# Nanobody design against a PqqD family protein

The starting design was a nanobody (VHH) set against a PqqD family protein from Eubacteriales. All structures here were modelled, so every effect on binding is a prediction rather than a measurement.

Target sequence: MKIKEGYVLRQVASHWVVLPVGSSCADFNGMLSLNDSGVLLFKALEKGSDRDALADILTAEYDVEREQALADVDEFLDVLVKAGCIAE

Starting nanobody: QVQLQESGGGLVQAGGSLRLSCAKSGRTDGISRMGWFRQAPGKEREFVAAIYLRGGSTNYADSVKGRFTILRDKGMNTAYLQMNSLEPEDTAVYYCAAFDAETRLGAEIIFWGQGTQVTVSS

Structure prediction before any mutation:
């Protein structure tokens, strides 16, 4: 799984957002707001990642059980799919 | 995706009033709030107001508090922005926004409409 071309991560004040640019604006008319953990996963996906690797990032960085980390990854990926920014 | 249709924009004299409407359609499951952002020429898009579709709690930007009122219809498909005491600084394209439910990791999607122009002349 990888973030599609045409989606940029930008910091606005103390907040992180993902915006479509160029032709991607036709696919998603909106923005994605992320906290620090969301940014961490998004950056991994910019390079390419998978469900298990994302869960590993969460368990390494936070005090969370792996089952919960996998559930959180699934929920996060669902949001990225709704925004249309994920490639297989 | 959710689809948003704004209406009610136009030209109005300073001190005047205008009511914007936004109807949501299409994929509306998961939408917890509706609201408005605005973008003046050469500026970033800024938050104006939002309302929770359940419960009806509201939030306003400081610059519009006391002058603007956000409302929703009982069917929870339409949000309204009543704008009173309009000033030239309120001139902007106003975008309806729909907020999808926030994840445990804090990710939230905000969907925009196409926007409606509001112009306040002195």
């Amino acid at each position: 799984m990888k973030i599609k071309e045409g989606y940029v991560l930008r910091q606005v004040a103390s907040h992180w957002v993902v915006l479509p640019v160029g032709s991607s604006c036709a696919d998603f008319n909106g923005m994605l707001s992320l906290n620090d953990s969301g940014v961490l996963l998004f950056k991994a996906l910019e390079k390419g990642s998978d469900r298990d690797a994302l869960a590993d990032i969460l368990t390494a960085e936070y005090d969370v059980e792996r089952e919960q980390a996998l559930a959180d990854v699934d929920e996060f990926l669902d949001v990225l799919v709704k925004a249309g920014c994920i490639a297989e | 995706q959710v689809q948003l249709q704004e209406s009610g924009g136009g030209l109005v004299q300073a001190g005047g009033s205008l009511r914007l409407s936004c109807a949501k359609s299409g994929r509306t499951d998961g939408i917890s709030r509706m609201g408005w952002f605005r973008q003046a020429p050469g500026k970033e898009r800024e938050f104006v107001a939002a309302i929770y579709l359940r419960g009806g709690s509201t939030n306003y930007a400081d610059s519009v508090k006391g002058r603007f009122t956000i409302l929703r219809d009982k069917g929870m498909n339409t949000a309204y922005l009543q704008m009173n005491s309009l000033e030239p600084e309120d001139t902007a394209v106003y975008y309806c926004a729909a907020f999808d439910a926030e994840t445990r990791l804090g990710a939230e999607i905000i969907f925009w409409g196409q926007g409606t122009q509001v112009t306040v002349s002195s």

Residues are numbered sequentially along each chain, without an antibody numbering scheme. The binder sat on the target mainly through CDR3, which held every mutation below. Its residues 103–107 lay against the target's helices, while the backbone of 108, 110 and framework Trp112 paired with target Ser33, Met31 and Asn29. Binder Asp100 and Arg104 formed salt bridges with target Lys82 and Asp72, respectively. Each design was compared with the parent sequence, meaning the best so far.

## 1. L105M/I109L

Binder Leu105 packed against target Leu58, Asp72 and Phe76, and Ile109 against target Phe28, Val79 and Lys82. Predicted binding was essentially unchanged. Met105 added target Ser37 and Leu41 to its packing, while Leu109 traded Val79 for Leu32 and Ala83. These similar hydrophobic side chains seemed tolerated, but were not kept.

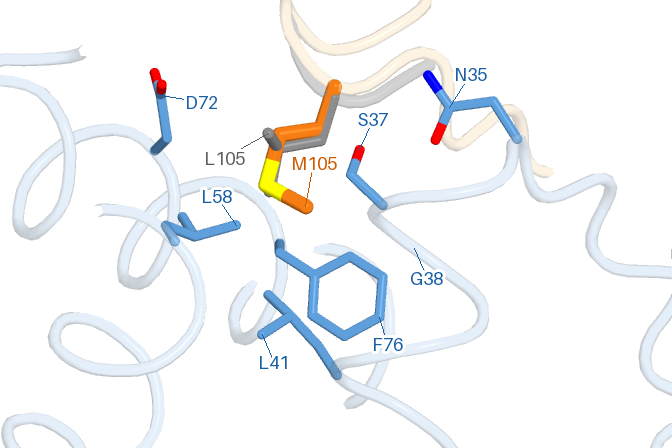
L105M near target Leu41, Leu58 and Phe76, with the old side chain gray, the new one orange and target residues blue. The close-ups each come from a single predicted structure, whose polar contacts are dashed; some don't hold up in repeat predictions, and the text doesn't count them.

## 2. A107I/E108Q

Binder Ala107 touched only target Phe76, and Glu108 paired with the backbone of target Ser33. The mutations were predicted to improve binding and entered the parent sequence. Ile107 reached target Leu34, Phe76, Val79 and Leu80, plausibly filling a hydrophobic pocket, while Gln108 kept the backbone bond. This comparison alone could not divide the credit.

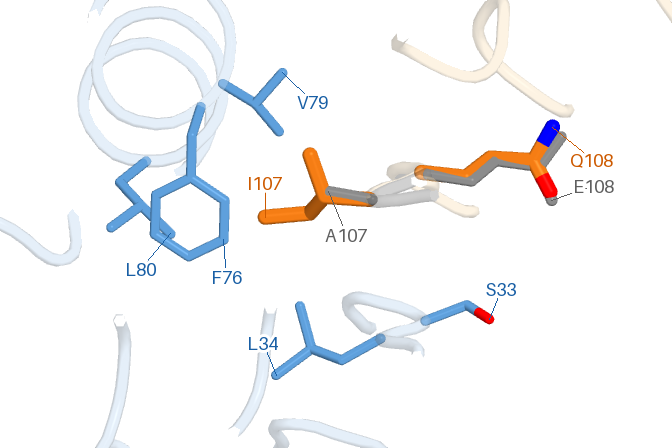
A107I/E108Q with target Ser33, Leu34, Phe76, Val79 and Leu80.

## 3. G106R/I110T

Binder Gly106 grazed target residues 33–35; Ile110 packed on target Met31 and paired with its backbone. Predicted binding was weaker. Arg106 made little contact and Thr110 retained both interactions, but Leu105 lost target Phe76 and Ile107 lost Leu80, suggesting a shifted loop.

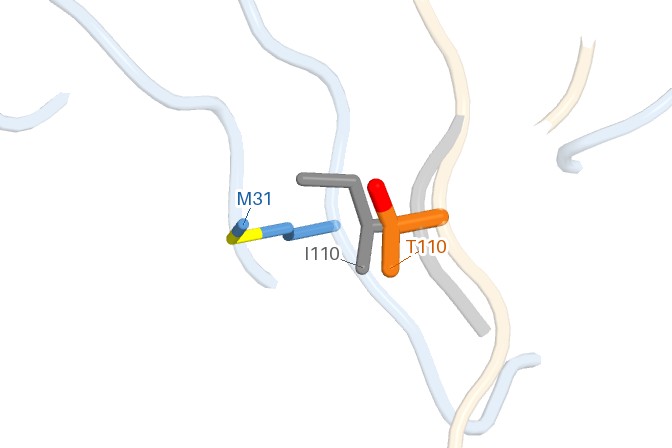
I110T beside target Met31.

## 4. D100W

Binder Asp100 formed the salt bridge to target Lys82. This design was expected to be a much weaker binder. Trp100 packed on target Val79 and Lys82, which apparently could not make up for the lost charge pair.

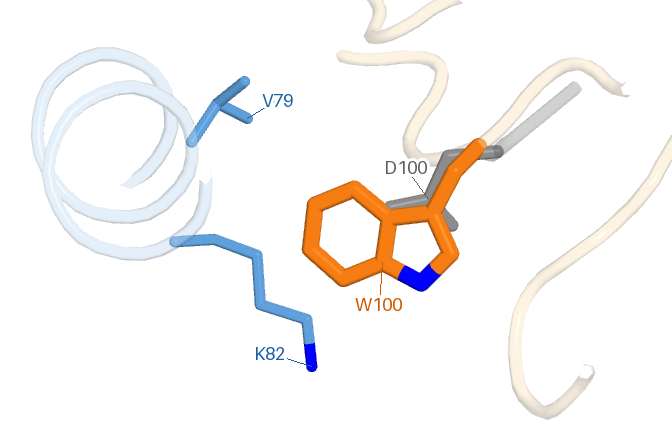
D100W with target Val79 and Lys82.

## 5. Q108G

Binder Gln108 hydrogen-bonded to target Ser33, backbone to backbone. Predicted binding was reduced with glycine. The bond survived, but Leu105 lost target Phe76, and Ile107 exchanged Val79 and Leu80 for Gly38. Added flexibility may have unsettled these neighbors.

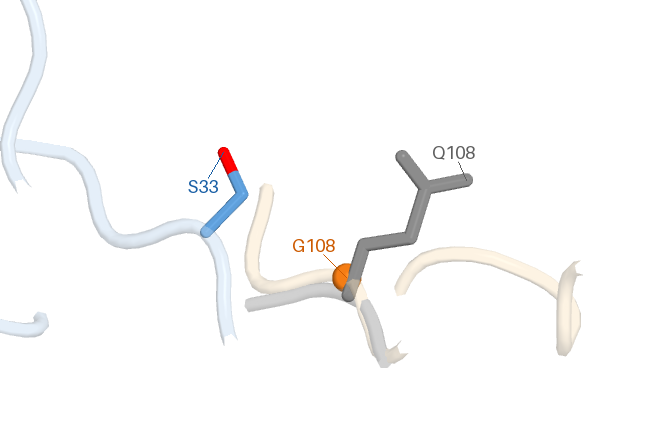
Q108G beside target Ser33.

## 6. G106A/F111L

Binder Gly106 lay loosely by target residues 33–35, and Phe111 rested on target Phe28. The design ranked far lower. No reliable binding pose emerged, so contacts could not explain the drop.

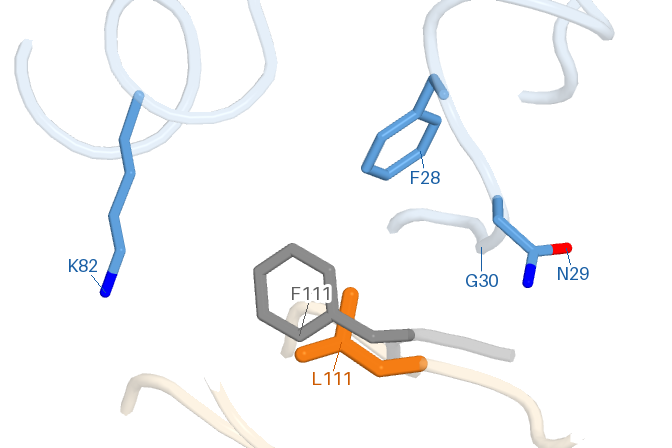
F111L near target Phe28, Asn29 and Lys82.

## 7. G106P/I107F

Binder Gly106 made little contact, whereas Ile107 packed among target Leu34, Phe76, Val79 and Leu80. The pair was predicted to impair binding severely, and the binder's placement was uncertain. Proline may have constrained the loop, or phenylalanine may have crowded the pocket.

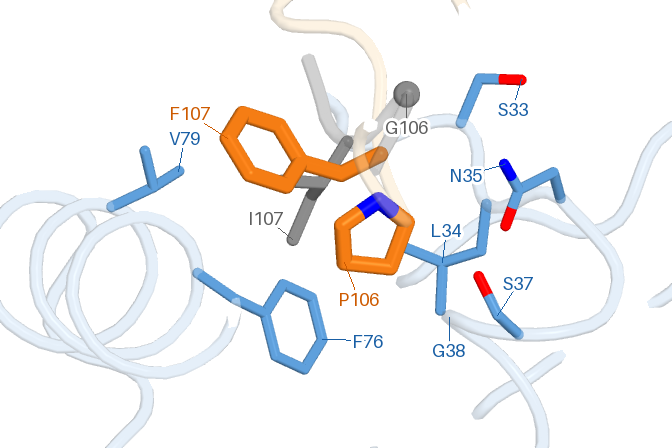
G106P/I107F near target Leu34, Asn35, Phe76 and Val79.

## 8. L105I/F111S

Binder Leu105 contacted target Asn35, Asp72 and Phe76, while Phe111 lay on target Phe28. Predicted binding stayed about level, and the parent sequence was retained. Ile105 kept those partners and added target Ser37. Ser111 gave up Phe28, suggesting that this aromatic contact was dispensable, although Ile105 could have compensated.

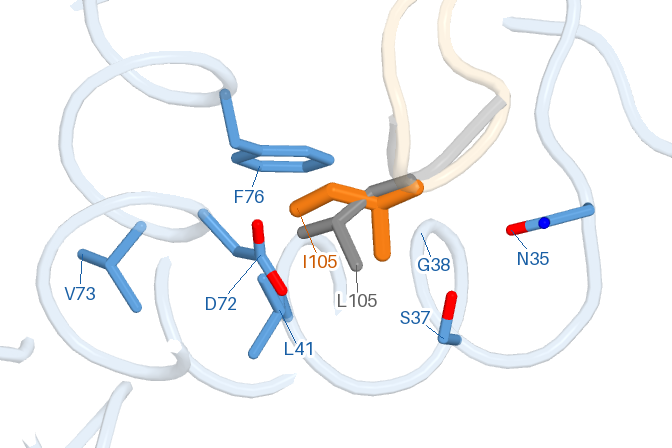
L105I with target Ser37, Asp72 and Phe76.

## 9. D100E

Binder Asp100 paired with the charge of target Lys82. With glutamate, predicted binding was stronger, and this design became the parent sequence. Glu100 kept the salt bridge and also packed against the lysine, as did binder Phe111. The extra methylene probably gave the charge a better reach.

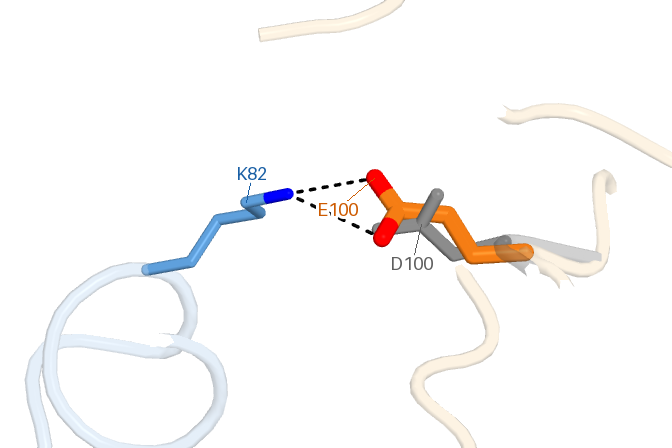
D100E beside target Lys82.

## 10. L105A/I110F

Binder Leu105 packed on target Leu58, Asp72 and Phe76, and Ile110 on target Met31. Predicted binding was sharply reduced. Ala105 lost Leu58 and its backbone bond to target Asn35, while Phe110 kept the Met31 contacts. An underfilled site at 105 was a plausible cause, though the mutations were not separated.

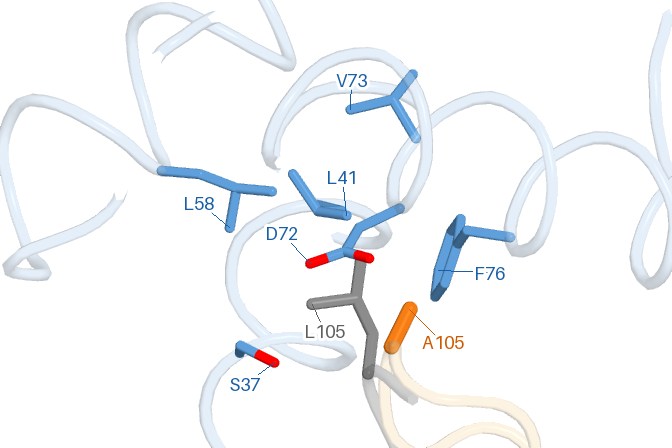
L105A near target Leu58, Asp72 and Phe76.

## 11. I107Y

Binder Ile107 occupied the pocket lined by target Leu34, Phe76, Val79 and Leu80. The tyrosine design ranked lower. Tyr107 touched target Asn35 and Gly38 but missed Leu80, and binder Leu105 lost Leu58. The bulky, polar-tipped ring probably fitted poorly, despite new bonds from binder Thr103 and Arg104 to target Glu75.

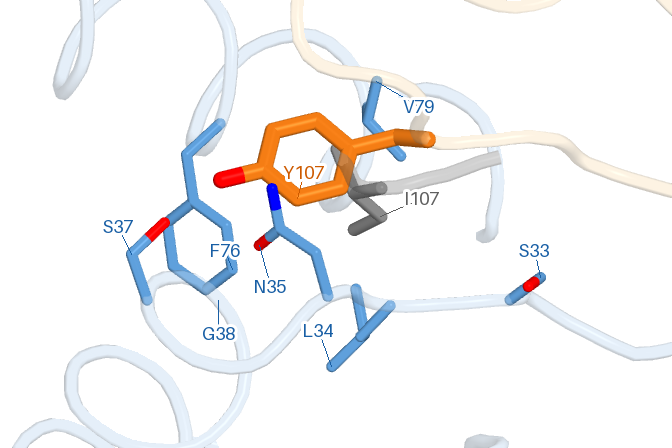
I107Y with target Leu34, Asn35, Gly38, Phe76 and Val79.

## 12. L105V/I107A

Binder Leu105 and Ile107 shared target Phe76, with the former also reaching Leu58 and the latter Leu34, Val79 and Leu80. The result was expected to be a weaker binder. Val105 kept its packing partners and gained others, but Ala107 retained only Phe76, making the emptied pocket the likelier cause.

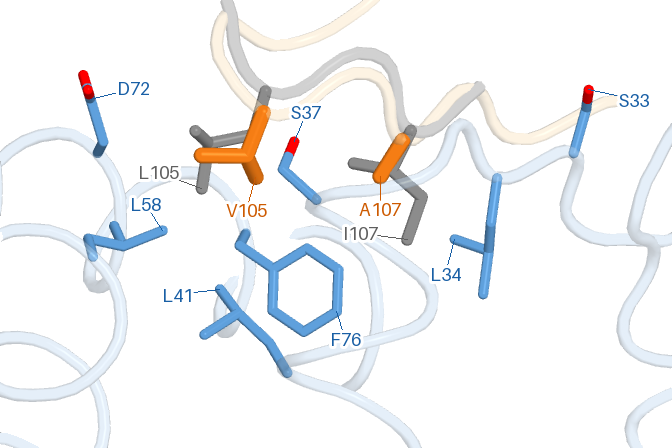
L105V/I107A with target Leu34, Leu58 and Phe76.

## 13. T103N/L105M

Binder Thr103 rested on target Glu75, and Leu105 on target Leu58, Asp72 and Phe76. These mutations were predicted to impair binding. Asn103 made only glancing contact, and Met105 lost Leu58 and Phe76. Since methionine was tolerated in design 1, Asn103 or the combination may have been responsible.

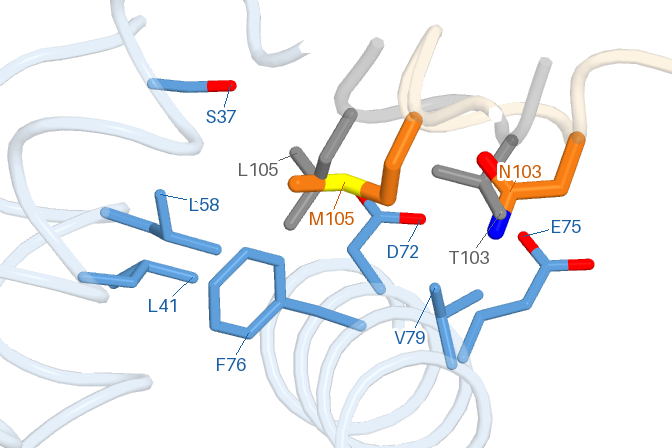
T103N/L105M near target Leu58, Asp72, Glu75 and Phe76.

## 14. L105F

Binder Leu105 sat among target Leu58, Asp72 and Phe76, its backbone bonded to Asn35 and Ser37. Predicted binding was weaker. Phe105 gained packing on target Ser37, Gly38 and Leu41 but lost Phe76 and the Ser37 hydrogen bond, suggesting that the rigid ring sat awkwardly.

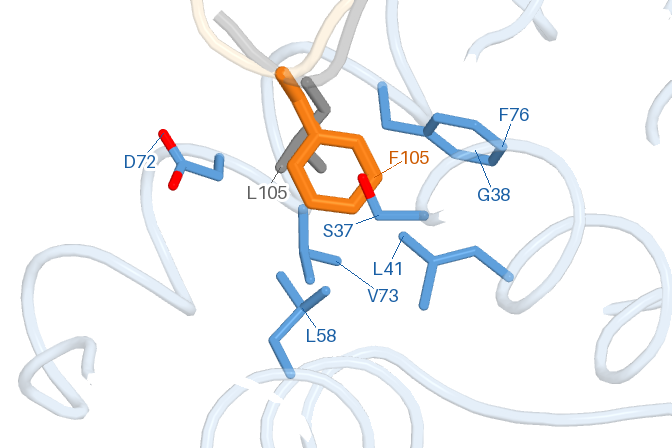
L105F with target Ser37, Leu41, Leu58 and Phe76.

## 15. Q108E

Binder Gln108 paired with the backbone of target Ser33. Restoring the original glutamate reduced predicted binding, implying that E108Q had contributed in design 2. The backbone bond remained, while binder Glu100 and Phe111 stopped packing on target Lys82. Neutral glutamine may better suit this net acidic target, but the local contacts offered no explanation.

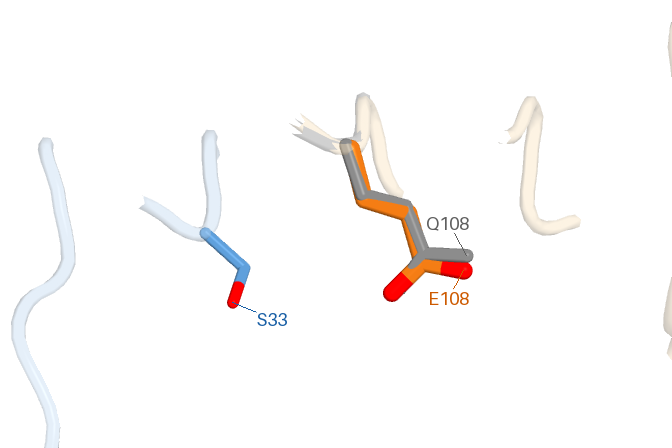
Q108E beside target Ser33.

## 16. E100R/I107A

Binder Glu100 formed a salt bridge with target Lys82, and Ile107 filled the hydrophobic pocket. Predicted binding was far weaker. Arg100 placed a positive charge beside the lysine, and Ala107 touched only target Phe76. Repulsion and lost packing probably both contributed.

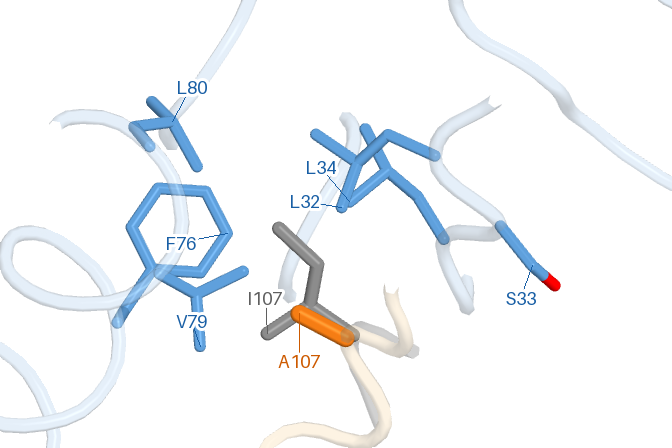
I107A near target Leu34, Phe76, Val79 and Leu80.

## 17. E100Q

Binder Glu100 both packed against target Lys82 and paired with its charge. The glutamine design ranked lower. Gln100 scarcely reached the lysine, and binder Ile109 and Phe111 lost it too. Because the two side chains are similar in size, this pointed to the negative charge as important.

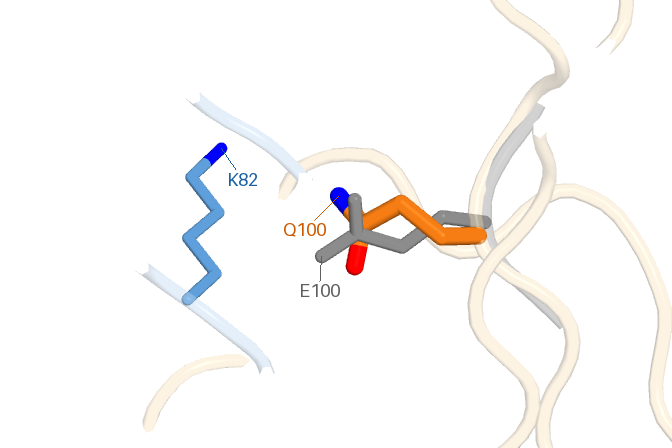
E100Q beside target Lys82.

## 18. I107L/F111L

Binder Ile107 contacted target Leu34, Phe76, Val79 and Leu80; Phe111 contacted target Phe28 and Lys82. Predicted binding was about the same, so neither mutation was adopted. Leu107 kept the pocket contacts and added target Leu32, while Leu111 held only Phe28. Tolerance of Leu111 here cast suspicion on G106A in design 6.

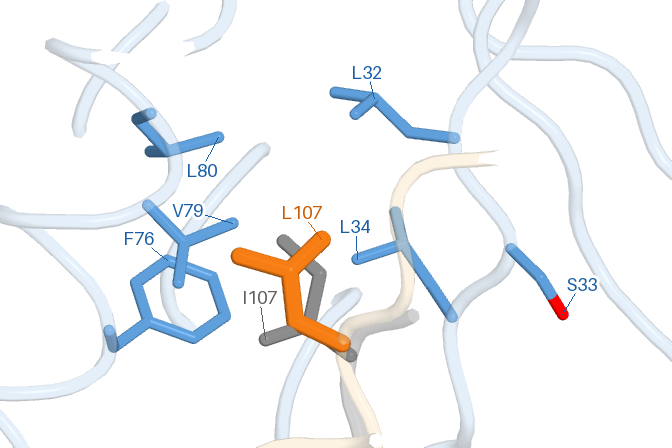
I107L with target Leu32, Leu34, Phe76, Val79 and Leu80.

## The final design

Design 9, carrying D100E/A107I/E108Q, was the best overall. It was expected to be a much stronger binder than the starting design, with moderate confidence in its modelled interface.

Final nanobody: QVQLQESGGGLVQAGGSLRLSCAKSGRTDGISRMGWFRQAPGKEREFVAAIYLRGGSTNYADSVKGRFTILRDKGMNTAYLQMNSLEPEDTAVYYCAAFEAETRLGIQIIFWGQGTQVTVSS

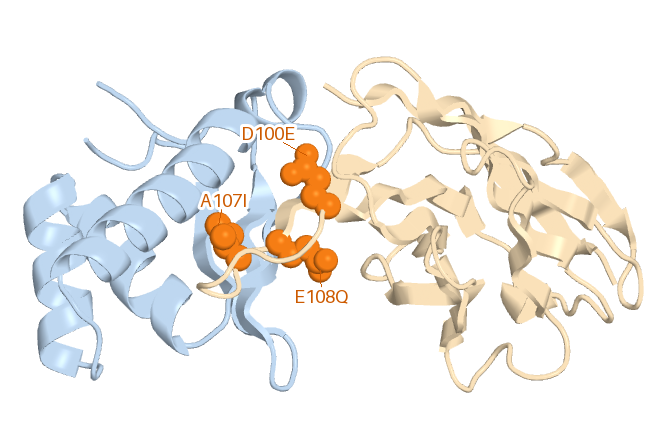
The final complex, with the target pale blue, the binder pale orange and side chains that differ from the start as orange spheres.

## What this target wants from a binder

The predictions favored medium-sized aliphatic side chains against the target's helices. Isoleucine or leucine at binder position 107 suited the pocket of target Leu34, Phe76, Val79 and Leu80. Leucine at 105 suited the site by target Leu58 and Phe76, with isoleucine and methionine tolerated in some combinations. Designs with alanine or an aromatic ring at either position ranked lower.

Opposite target Lys82, the predictions favored a negative charge at binder position 100, glutamate above aspartate, and disfavored neutral or positive replacements. Backbone pairing from binder residues 108, 110 and 112 ran along target Ser33, Met31 and Asn29, with glutamine preferred to glutamate or glycine at 108. Binder Arg104 retained its salt bridge to target Asp72 but was never varied, and position 111 appeared permissive.

Replacing binder Gly106, Thr103 or Ile110 looked best avoided: every design that did so had weaker predicted binding, although each also carried a second mutation.